Target, an ABM domain-containing protein from Actinomycetota: MTVVKINAITVPAGQGPELEARFAARFAQGCMGDVDGFLGYELLRPVAGDTRYFVYTRWESDAAFQAWRTDGREAAHCDSSSPQVGTGADLLEFEAIDLAASPAAAAEG

Starting nanobody binder, numbered sequentially: QVKLQESGGGLVQPGGSLRLSCASSVPIFRLDAMGWYRQAPGKQRELVAGIDRGGSTKYADSVKGRFTISRDDAKNTVFLQMNSLTTEDTAVYYCNAALISRLNYYEYWGQGTQVTVSS

Predicted complex (target, then binder):
């Protein structure tokens, strides 16, 4: 089952453009290209309702995400110090429900 | 954890110069960006100057031509050279660093150093 893992980032007022530029530079490095079970990510800018930026990530399974978290490495050219403590993003976790394959949708078929 | 320590602040007369230093507990080439912000009493904290991993710099309009940000990777230090100071430059100056790691975003702040421009 595909899962969604979101890092919700609180950004101080006026610093959104800097965060966006830094993520764009990191995206250009291609650091997630070889990660098993990773299906991609997007950076979502808040417009209304919530004030946080979301790093929206998709994975083939929770097991793929957990393996990546436990492995602890990015691609070699992207290796960087990992923070141990502090104000990291909140992690939001979801299962993506396949509405076309649900028992209710199949019964209607 | 990244720790940042500012130094070089103090009292200076209008027209004078100061050089601020920010020492990092980790190699600064690992950080995505470093910079200087300032906050005067009763005002919001504002960006003064920034430098990214590639050496590209940016400045607030109010300091362009007077302030220069630079980095010394061997010393793990970022500098802010402040020339032609005016009383409007009086503020606490904060060093800042940003890191993107594992699709997450982290910011680190120093404790600040006071710059006072007064005759």
């Amino acid at each position: 089952m595909t899962v969604v893992k979101i890092n919700a980032i609180t950004v101080p007022a006026g610093q959104g453009p800097e965060l966006e530029a830094r993520f764009a530079a990191r995206f250009a490095q291609g650091c997630m290209g070889d990660v098993d079970g990773f299906l991609g990510y997007e950076l979502l800018r808040p417009v209304a309702g919530d004030t946080r930026y979301f790093v929206y990530t998709r994975w083939e399974s929770d097991a793929a995400f957990q393996a990546w978290r436990t492995d602890g490495r990015e691609a070699a050219h992207c290796d960087s110090s990992s923070p141990q403590v502090g104000t990291g993003a909140d992690l939001l976790e979801f299962e993506a429900i396949d509405l076309a394959a649900s028992p209710a949708a199949a019964a209607e078929g | 954890q990244v720790k940042l320590q500012e130094s070089g602040g103090g009292l200076v007369q209008p027209g004078g110069s100061l050089r601020l230093s920010c020492a990092s507990s980790v190699p600064i080439f690992r950080l995505d960006a470093m910079g200087w912000y300032r906050q005067a009493p009763g005002k919001q904290r504002e960006l003064v100057a920034g430098i990214d991993r590639g050496g590209s710099t940016k400045y607030a309009d109010s300091v362009k031509g007077r302030f220069t940000i630079s980095r010394d990777d061997a010393k793990n230090t970022v500098f802010l050279q402040m020339n032609s100071l005016t009383t409007e430059d009086t503020a606490v100056y904060y060093c800042n660093a940003a890191l993107i790691s594992r699709l997450n975003y982290y910011e680190y702040w120093g404790q600040g150093t006071q710059v006072t421009v007064s005759s």

All structures and outcomes below come from a structure prediction model, not from measurement, and real binding may differ.

## Candidate 1

Is the variant with p.Ala33Tyr and p.Arg53Trp a stronger binder?

Prediction: No, it binds about as well, so the starting design remains the baseline. In CDR1, Tyr33 rests against target Arg22, as alanine does. In CDR2, Trp53 removes a positive charge near target Arg26 but only grazes target Gln29. Binder Asn104 loses its hydrogen bond to the backbone of target Ala89, which may offset any relief from repulsion.

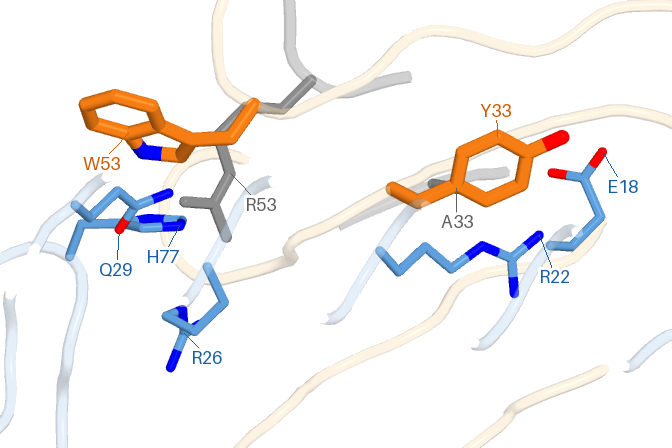
Mutations p.Arg53Trp and p.Ala33Tyr near target Arg22, Arg26 and Gln29, with old side chains gray, new ones orange and target residues blue. Throughout, dashed lines are the polar contacts of just the one model drawn; the text follows the consensus of the predictions, so the two can differ.

## Candidate 2

What do p.Arg53Lys and p.Leu103Lys do to affinity?

Prediction: They lower it sharply, and the model cannot place the binder reliably. The baseline stays. Lys53 keeps the positive charge, but CDR3's Leu103 normally nestles against target Met32, Phe38 and Tyr41. Putting a charge in that hydrophobic patch is the likelier problem.

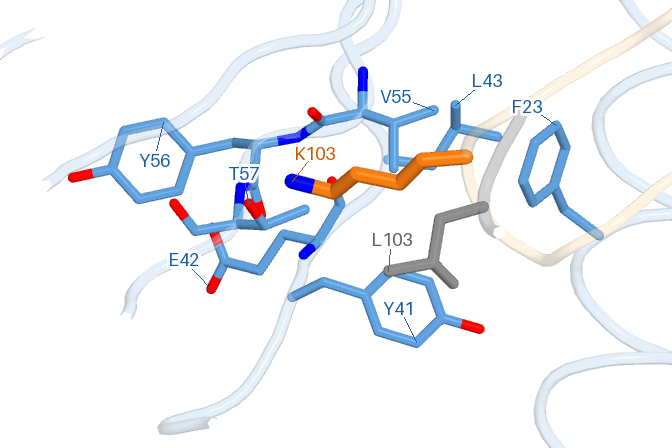
Mutation p.Leu103Lys, overlaid on the baseline pose, with target Phe23, Tyr41 and Val55.

## Candidate 3

Do p.Arg30Glu and p.Ser101Gly make binding tighter or looser?

Prediction: Much looser, with no dependable pose, so both are dropped. CDR1's Arg30 hydrogen-bonds to target Ser81, and glutamate reverses its charge beside a loop containing target Asp79. Ser101 only brushes the target, but glycine could make CDR3 floppier.

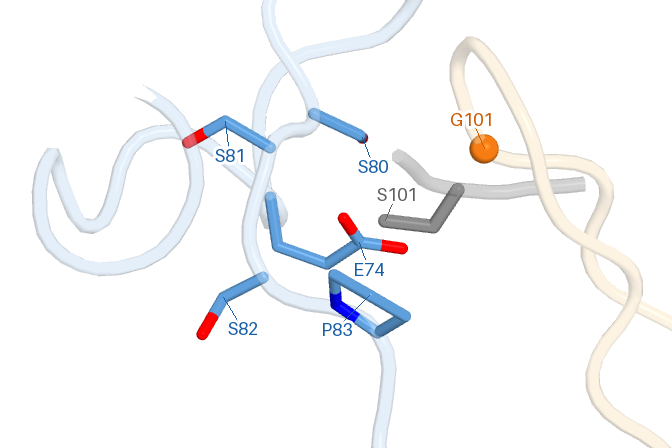
Mutation p.Ser101Gly with target Glu74, Ser81 and Ser82.

## Candidate 4

Is binding worse or better with p.Asp32Tyr and p.Leu103Trp?

Prediction: Far worse, and the docking becomes uncertain. Neither is kept. Tyrosine cannot reproduce the salt bridge from CDR1's Asp32 to target Arg26, while tryptophan may be too bulky for the space Leu103 fills.

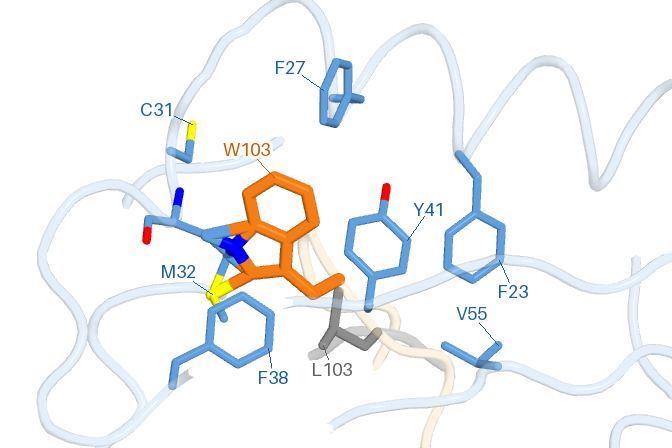
Mutation p.Leu103Trp with target Met32, Phe38 and Tyr41.

## Candidate 5

Where does a variant with p.Ile100Phe, p.Leu103His and p.Tyr105Lys stand against the baseline?

Prediction: Far behind, without a credible pose, and it is discarded. In the baseline CDR3, Ile100 lies against target Arg22, Phe23 and Arg26, while Tyr105 covers target Ile9, Leu19, Arg22 and Phe23. Reshaping the first and making positions 103 and 105 more polar probably disrupts the hydrophobic core of the interface.

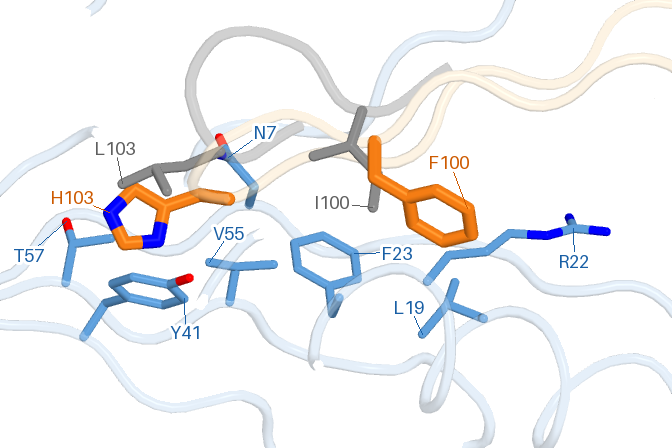
Mutations p.Leu103His and p.Ile100Phe, overlaid on the baseline pose, with target Arg22, Phe23 and Tyr41.

## Candidate 6

With p.Ser101Asp and p.Leu103Pro, would the binder hold on more firmly?

Prediction: No, far less firmly, and its placement is unresolved. The baseline stands. Leu103 hydrogen-bonds through its backbone to target Asn7, and proline lacks an amide hydrogen and restricts the loop. Aspartate adds charge at a lightly engaged position, but its own effect cannot be separated.

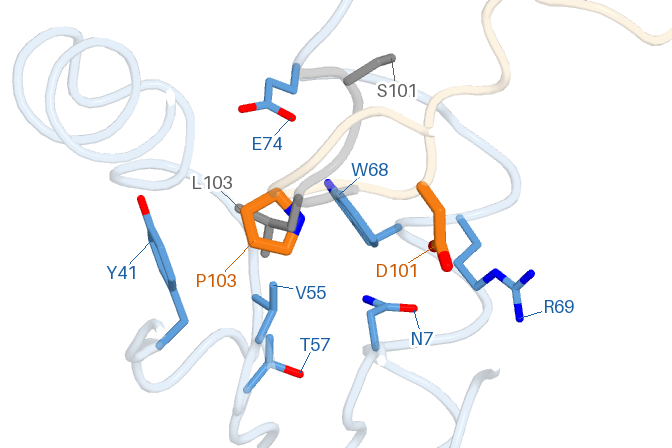
Mutations p.Leu103Pro and p.Ser101Asp with target Asn7, Tyr41 and Glu74.

## Candidate 7

Is the variant with p.Ala98Gly, p.Arg102Pro and p.Tyr106Phe a stronger binder?

Prediction: No, it is much weaker and has no trustworthy pose, so it is set aside. Arg102 hydrogen-bonds to the backbone of target Trp68 and Arg69, which proline's side chain cannot do. The other CDR3 mutations trim Ala98, which touches target Arg22, and Tyr106, which touches target Gly88.

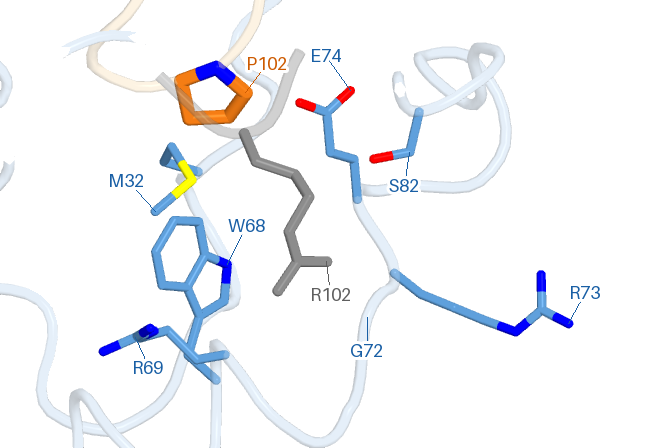
Mutation p.Arg102Pro, overlaid on the baseline pose, with target Trp68, Arg69 and Glu74.

## Candidate 8

What do p.Arg102His and p.Tyr106Thr do to affinity?

Prediction: They reduce it greatly, leaving the pose in doubt and the baseline unchanged. Histidine is shorter than arginine and mostly neutral, so it may miss the target's backbone carbonyls. Threonine also removes the ring that lies on target Gly88.

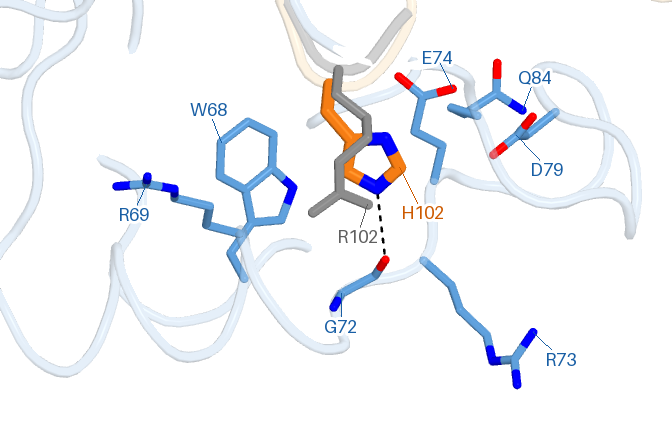
Mutation p.Arg102His with target Trp68, Arg69 and Gly72.

## Candidate 9

Do p.Leu103Met, p.Asn104Tyr and p.Glu107Phe tighten or loosen binding?

Prediction: They loosen it greatly, and no convincing complex forms. None is kept. Methionine preserves hydrophobicity, but the aromatic replacements in CDR3 sacrifice polar side chains: Asn104 hydrogen-bonds to the backbone of target Ala89, and Glu107 forms a salt bridge with target Arg22. Any of these changes could contribute.

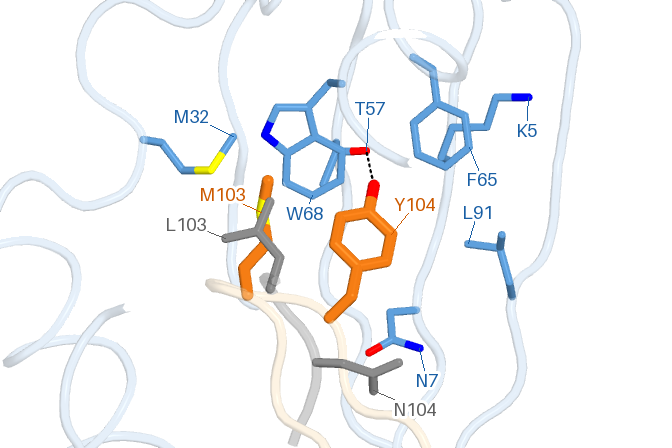
Mutations p.Leu103Met and p.Asn104Tyr with target Asn7, Met32 and Trp68.

## Candidate 10

Is binding worse or better with p.Arg102Trp and p.Tyr106Leu?

Prediction: Much worse, with no settled binding mode, so the baseline holds. Arg102 lies along target Trp68 as well as donating hydrogen bonds. Tryptophan offers surface but probably cannot match that flexible, charged reach. Losing the Tyr106 ring may add to the cost.

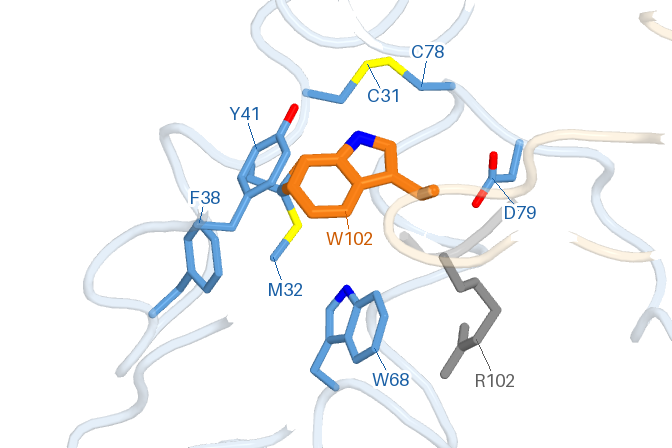
Mutation p.Arg102Trp with target Met32, Phe38 and Trp68.

## Candidate 11

Where do p.Ile100Trp, p.Leu103Tyr and p.Tyr106Met leave the binder relative to the baseline?

Prediction: Far behind, and not reliably docked. All are dropped. Large rings replace the compact side chains facing target Phe23 and Tyr41, so crowding is plausible, though methionine also alters the contact with target Gly88.

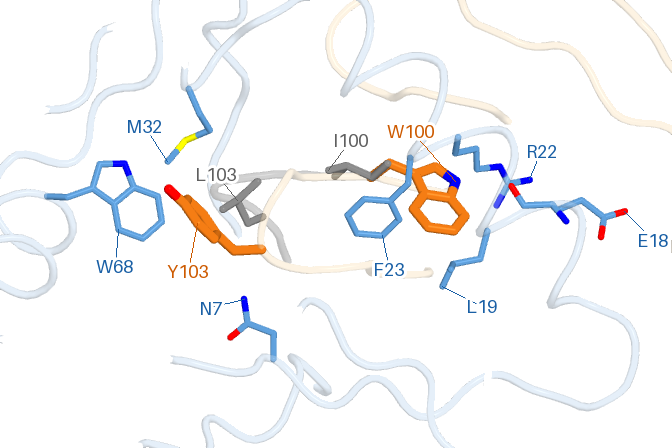
Mutations p.Leu103Tyr and p.Ile100Trp, overlaid on the baseline pose, with target Arg22, Phe23 and Met32.

## Candidate 12

Would p.Ser101Arg, p.Arg102Val and p.Tyr105Lys give a firmer grip?

Prediction: No, a far weaker one with an uncertain pose, so the baseline stays. Valine cannot make the side-chain hydrogen bonds of Arg102, and an arginine next door apparently does not compensate. Lys105 replaces a ring that hydrogen-bonds to target Arg22 with a like charge.

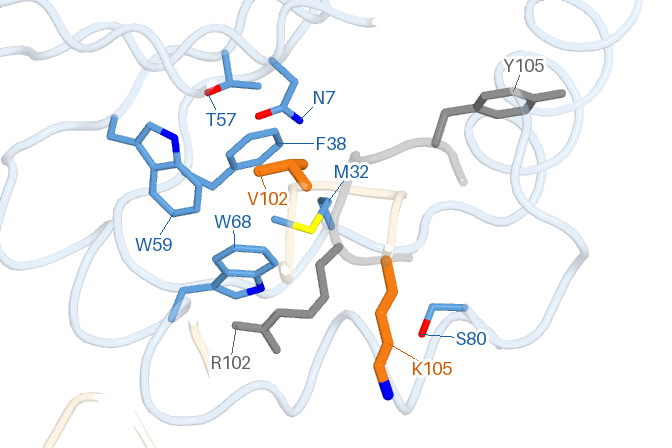
Mutations p.Arg102Val and p.Tyr105Lys with target Asn7, Met32 and Trp68.

## Candidate 13

Is the variant with p.Ala98Gly, p.Ser101Asp and p.Arg102Phe a stronger binder?

Prediction: No, it is far weaker, lacks a reliable pose and is discarded. Phenylalanine has no side-chain donor for the backbone of target Trp68 and Arg69, and glycine gives up the methyl group touching target Arg22. The role of Asp101 is again obscured.

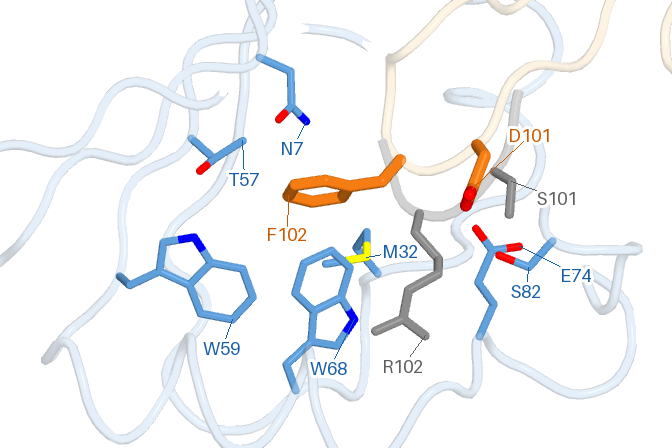
Mutations p.Arg102Phe and p.Ser101Asp, overlaid on the baseline pose, with target Trp68, Glu74 and Ser82.

## Candidate 14

What do p.Leu103Phe and p.Tyr105Ser do to affinity?

Prediction: They cut it steeply, and the model settles on no clear pose. Neither is carried forward. Serine is too small to cover target Ile9, Leu19 and Phe23 as Tyr105 does, and phenylalanine, though hydrophobic, may fit leucine's site poorly.

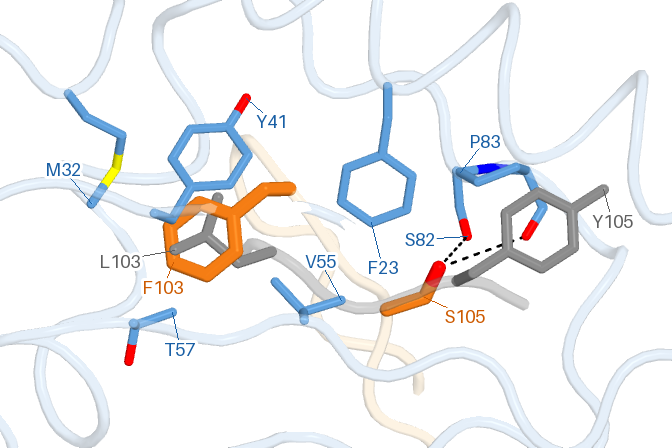
Mutations p.Leu103Phe and p.Tyr105Ser with target Phe23, Met32 and Tyr41.

## Candidate 15

Do p.Ala33Gly, p.Ala98Asn and p.Ser101Asp make binding tighter or looser?

Prediction: Much tighter, and this becomes the baseline. Asn98 keeps the contact with target Arg22 and adds a hydrogen bond to target Glu18, while Gly33 only skims that arginine. Asp101 hydrogen-bonds to target Ser80 and leans on target Gln84, which binder Leu99, Tyr106 and Tyr108 now also engage.

These gains apparently outweigh the hydrogen bonds lost from binder Arg102, Asn104 and Tyr105 to target Trp68, Ala89 and Arg22, respectively. No single mutation can take the credit, but the earlier Asp101 candidates may have suffered from their accompanying changes.

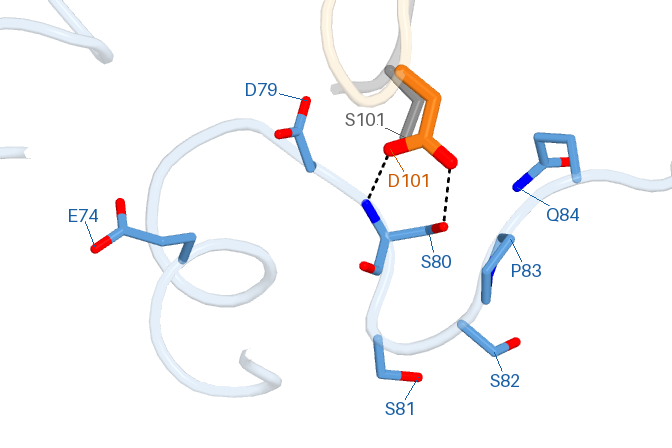
Mutation p.Ser101Asp with target Ser80, Ser81 and Gln84.

## Candidate 16

Is binding worse or better with p.Asp32Glu and p.Asp101Thr?

Prediction: Far worse, so the baseline keeps both aspartates. Glu32 retains the salt bridge to target Arg26 but loses the backbone hydrogen bond to target Arg22. Thr101 bonds to target Asp79 instead of Ser80 and leaves target Gln84. Binder Asn98 switches its hydrogen bond from target Glu18 to Arg22, and framework Tyr37 loses contact with target Gln15. Side-chain length and shape seem to matter even when a salt bridge survives.

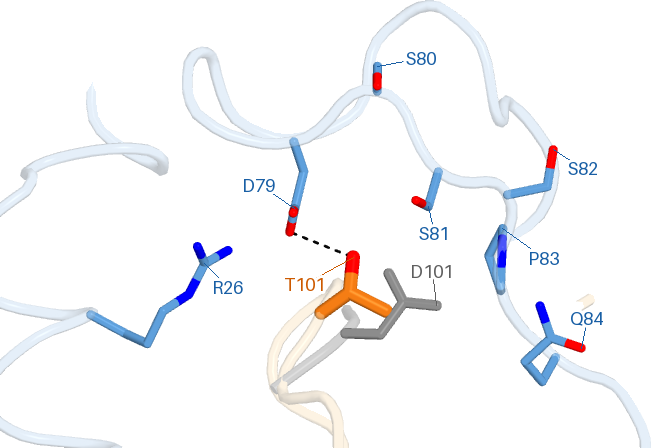
Mutation p.Asp101Thr with target Asp79, Ser80 and Gln84.

## Candidate 17

Where does a variant with p.Leu99Phe and p.Arg102Glu stand against the baseline?

Prediction: Far behind, with no believable pose, and it is dropped. Glutamate cannot donate the hydrogen bond that Arg102 gives to the backbone of target Arg69, and acidic target residues lie nearby. Phenylalanine may also disturb the fit of CDR3's Leu99 against target Gln84.

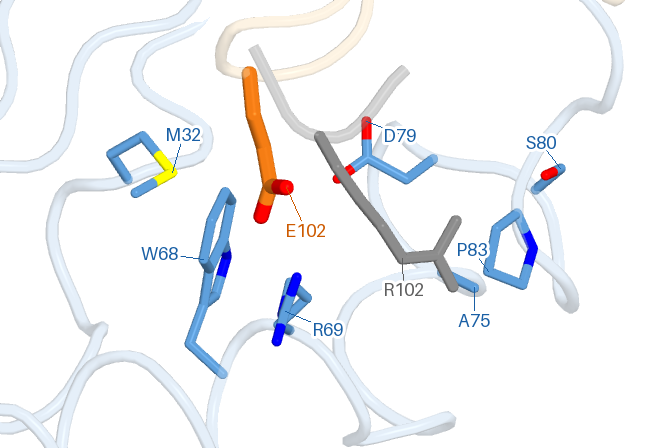
Mutation p.Arg102Glu, overlaid on the baseline pose, with target Trp68, Arg69 and Asp79.

## Candidate 18

With p.Phe29Ser and p.Arg102Lys, would the binder hold on more firmly?

Prediction: Yes, more firmly, and this becomes the baseline. Lys102 keeps a long, positive side chain against target Trp68 and hydrogen-bonds to the backbone of both that residue and target Arg69, where arginine reaches only the latter. Binder Leu99, Asp101 and Tyr108 lose their contacts with target Gln84. Position 29 in CDR1 has no steady target contact before or after, so lysine is the likelier contributor, although an indirect effect of serine is possible.

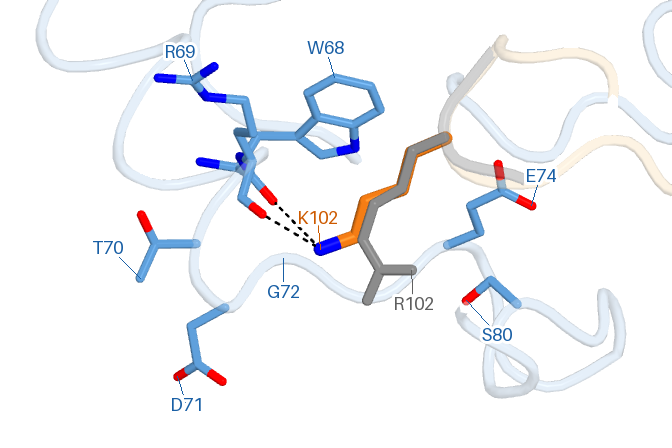
Mutation p.Arg102Lys with target Trp68, Arg69 and Gly72.

## Candidate 19

Is the variant with p.Gly33Ala and p.Asn98Ala a stronger binder?

Prediction: No, it is much weaker, and the baseline stays. Both alanines touch target Arg22, but the hydrogen bond from Asn98 to target Glu18 disappears, and binder Asp32 no longer rests against that arginine. Since Asp101 is still present, the result suggests that Gly33, Asn98 or their pairing matters in its own right.

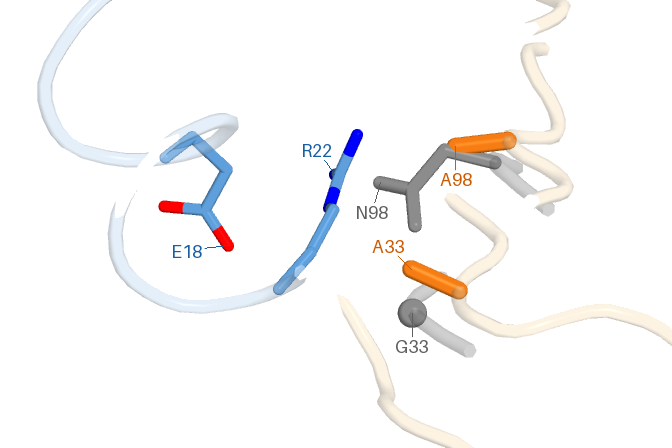
Mutations p.Asn98Ala and p.Gly33Ala with target Glu18 and Arg22.

## What the predictions favor

The best design is candidate 18, which carries p.Phe29Ser, p.Ala33Gly, p.Ala98Asn, p.Ser101Asp and p.Arg102Lys. It is predicted to bind far better than the start, with moderate confidence in the interface.

Final sequence: QVKLQESGGGLVQPGGSLRLSCASSVPISRLDGMGWYRQAPGKQRELVAGIDRGGSTKYADSVKGRFTISRDDAKNTVFLQMNSLTTEDTAVYYCNANLIDKLNYYEYWGQGTQVTVSS

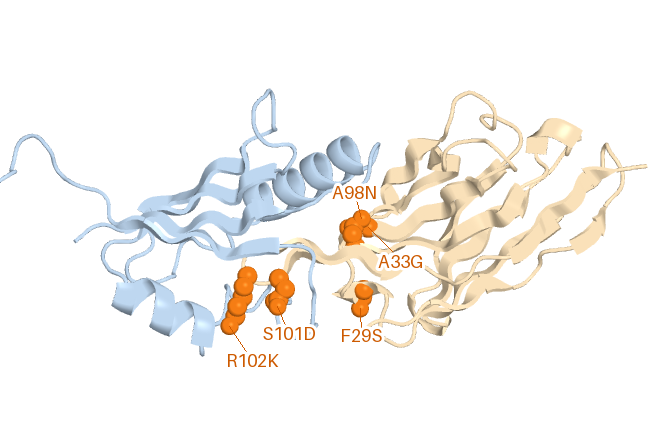
The final complex, with the target pale blue, the binder pale orange and side chains that differ from the start as orange spheres.

The predictions favor a hydrophobic CDR3 core: Ile100 against target Phe23, Leu103 against target Met32, Phe38 and Tyr41, and Tyr105 over target Ile9 and Leu19. Binder position 102 suits a long, positive hydrogen-bond donor for the backbone of target Trp68 and Arg69, with lysine in the best design.

Around this core, the model favors Asn98 facing target Glu18, paired with Gly33, and aspartate at binder position 101. Complementary charges complete the interface: binder Asp32, Asp52, Lys58 and Arg30 pair with target Arg26, Arg22, Glu18 and Asp79, respectively.

The changes to avoid are bulkier rings at binder positions 100 and 103, charge or proline at 103, loss of the ring at 105, and loss of the positive charge at 102. Because these mutations always come in combination, each warning is an inference from the pattern of predictions.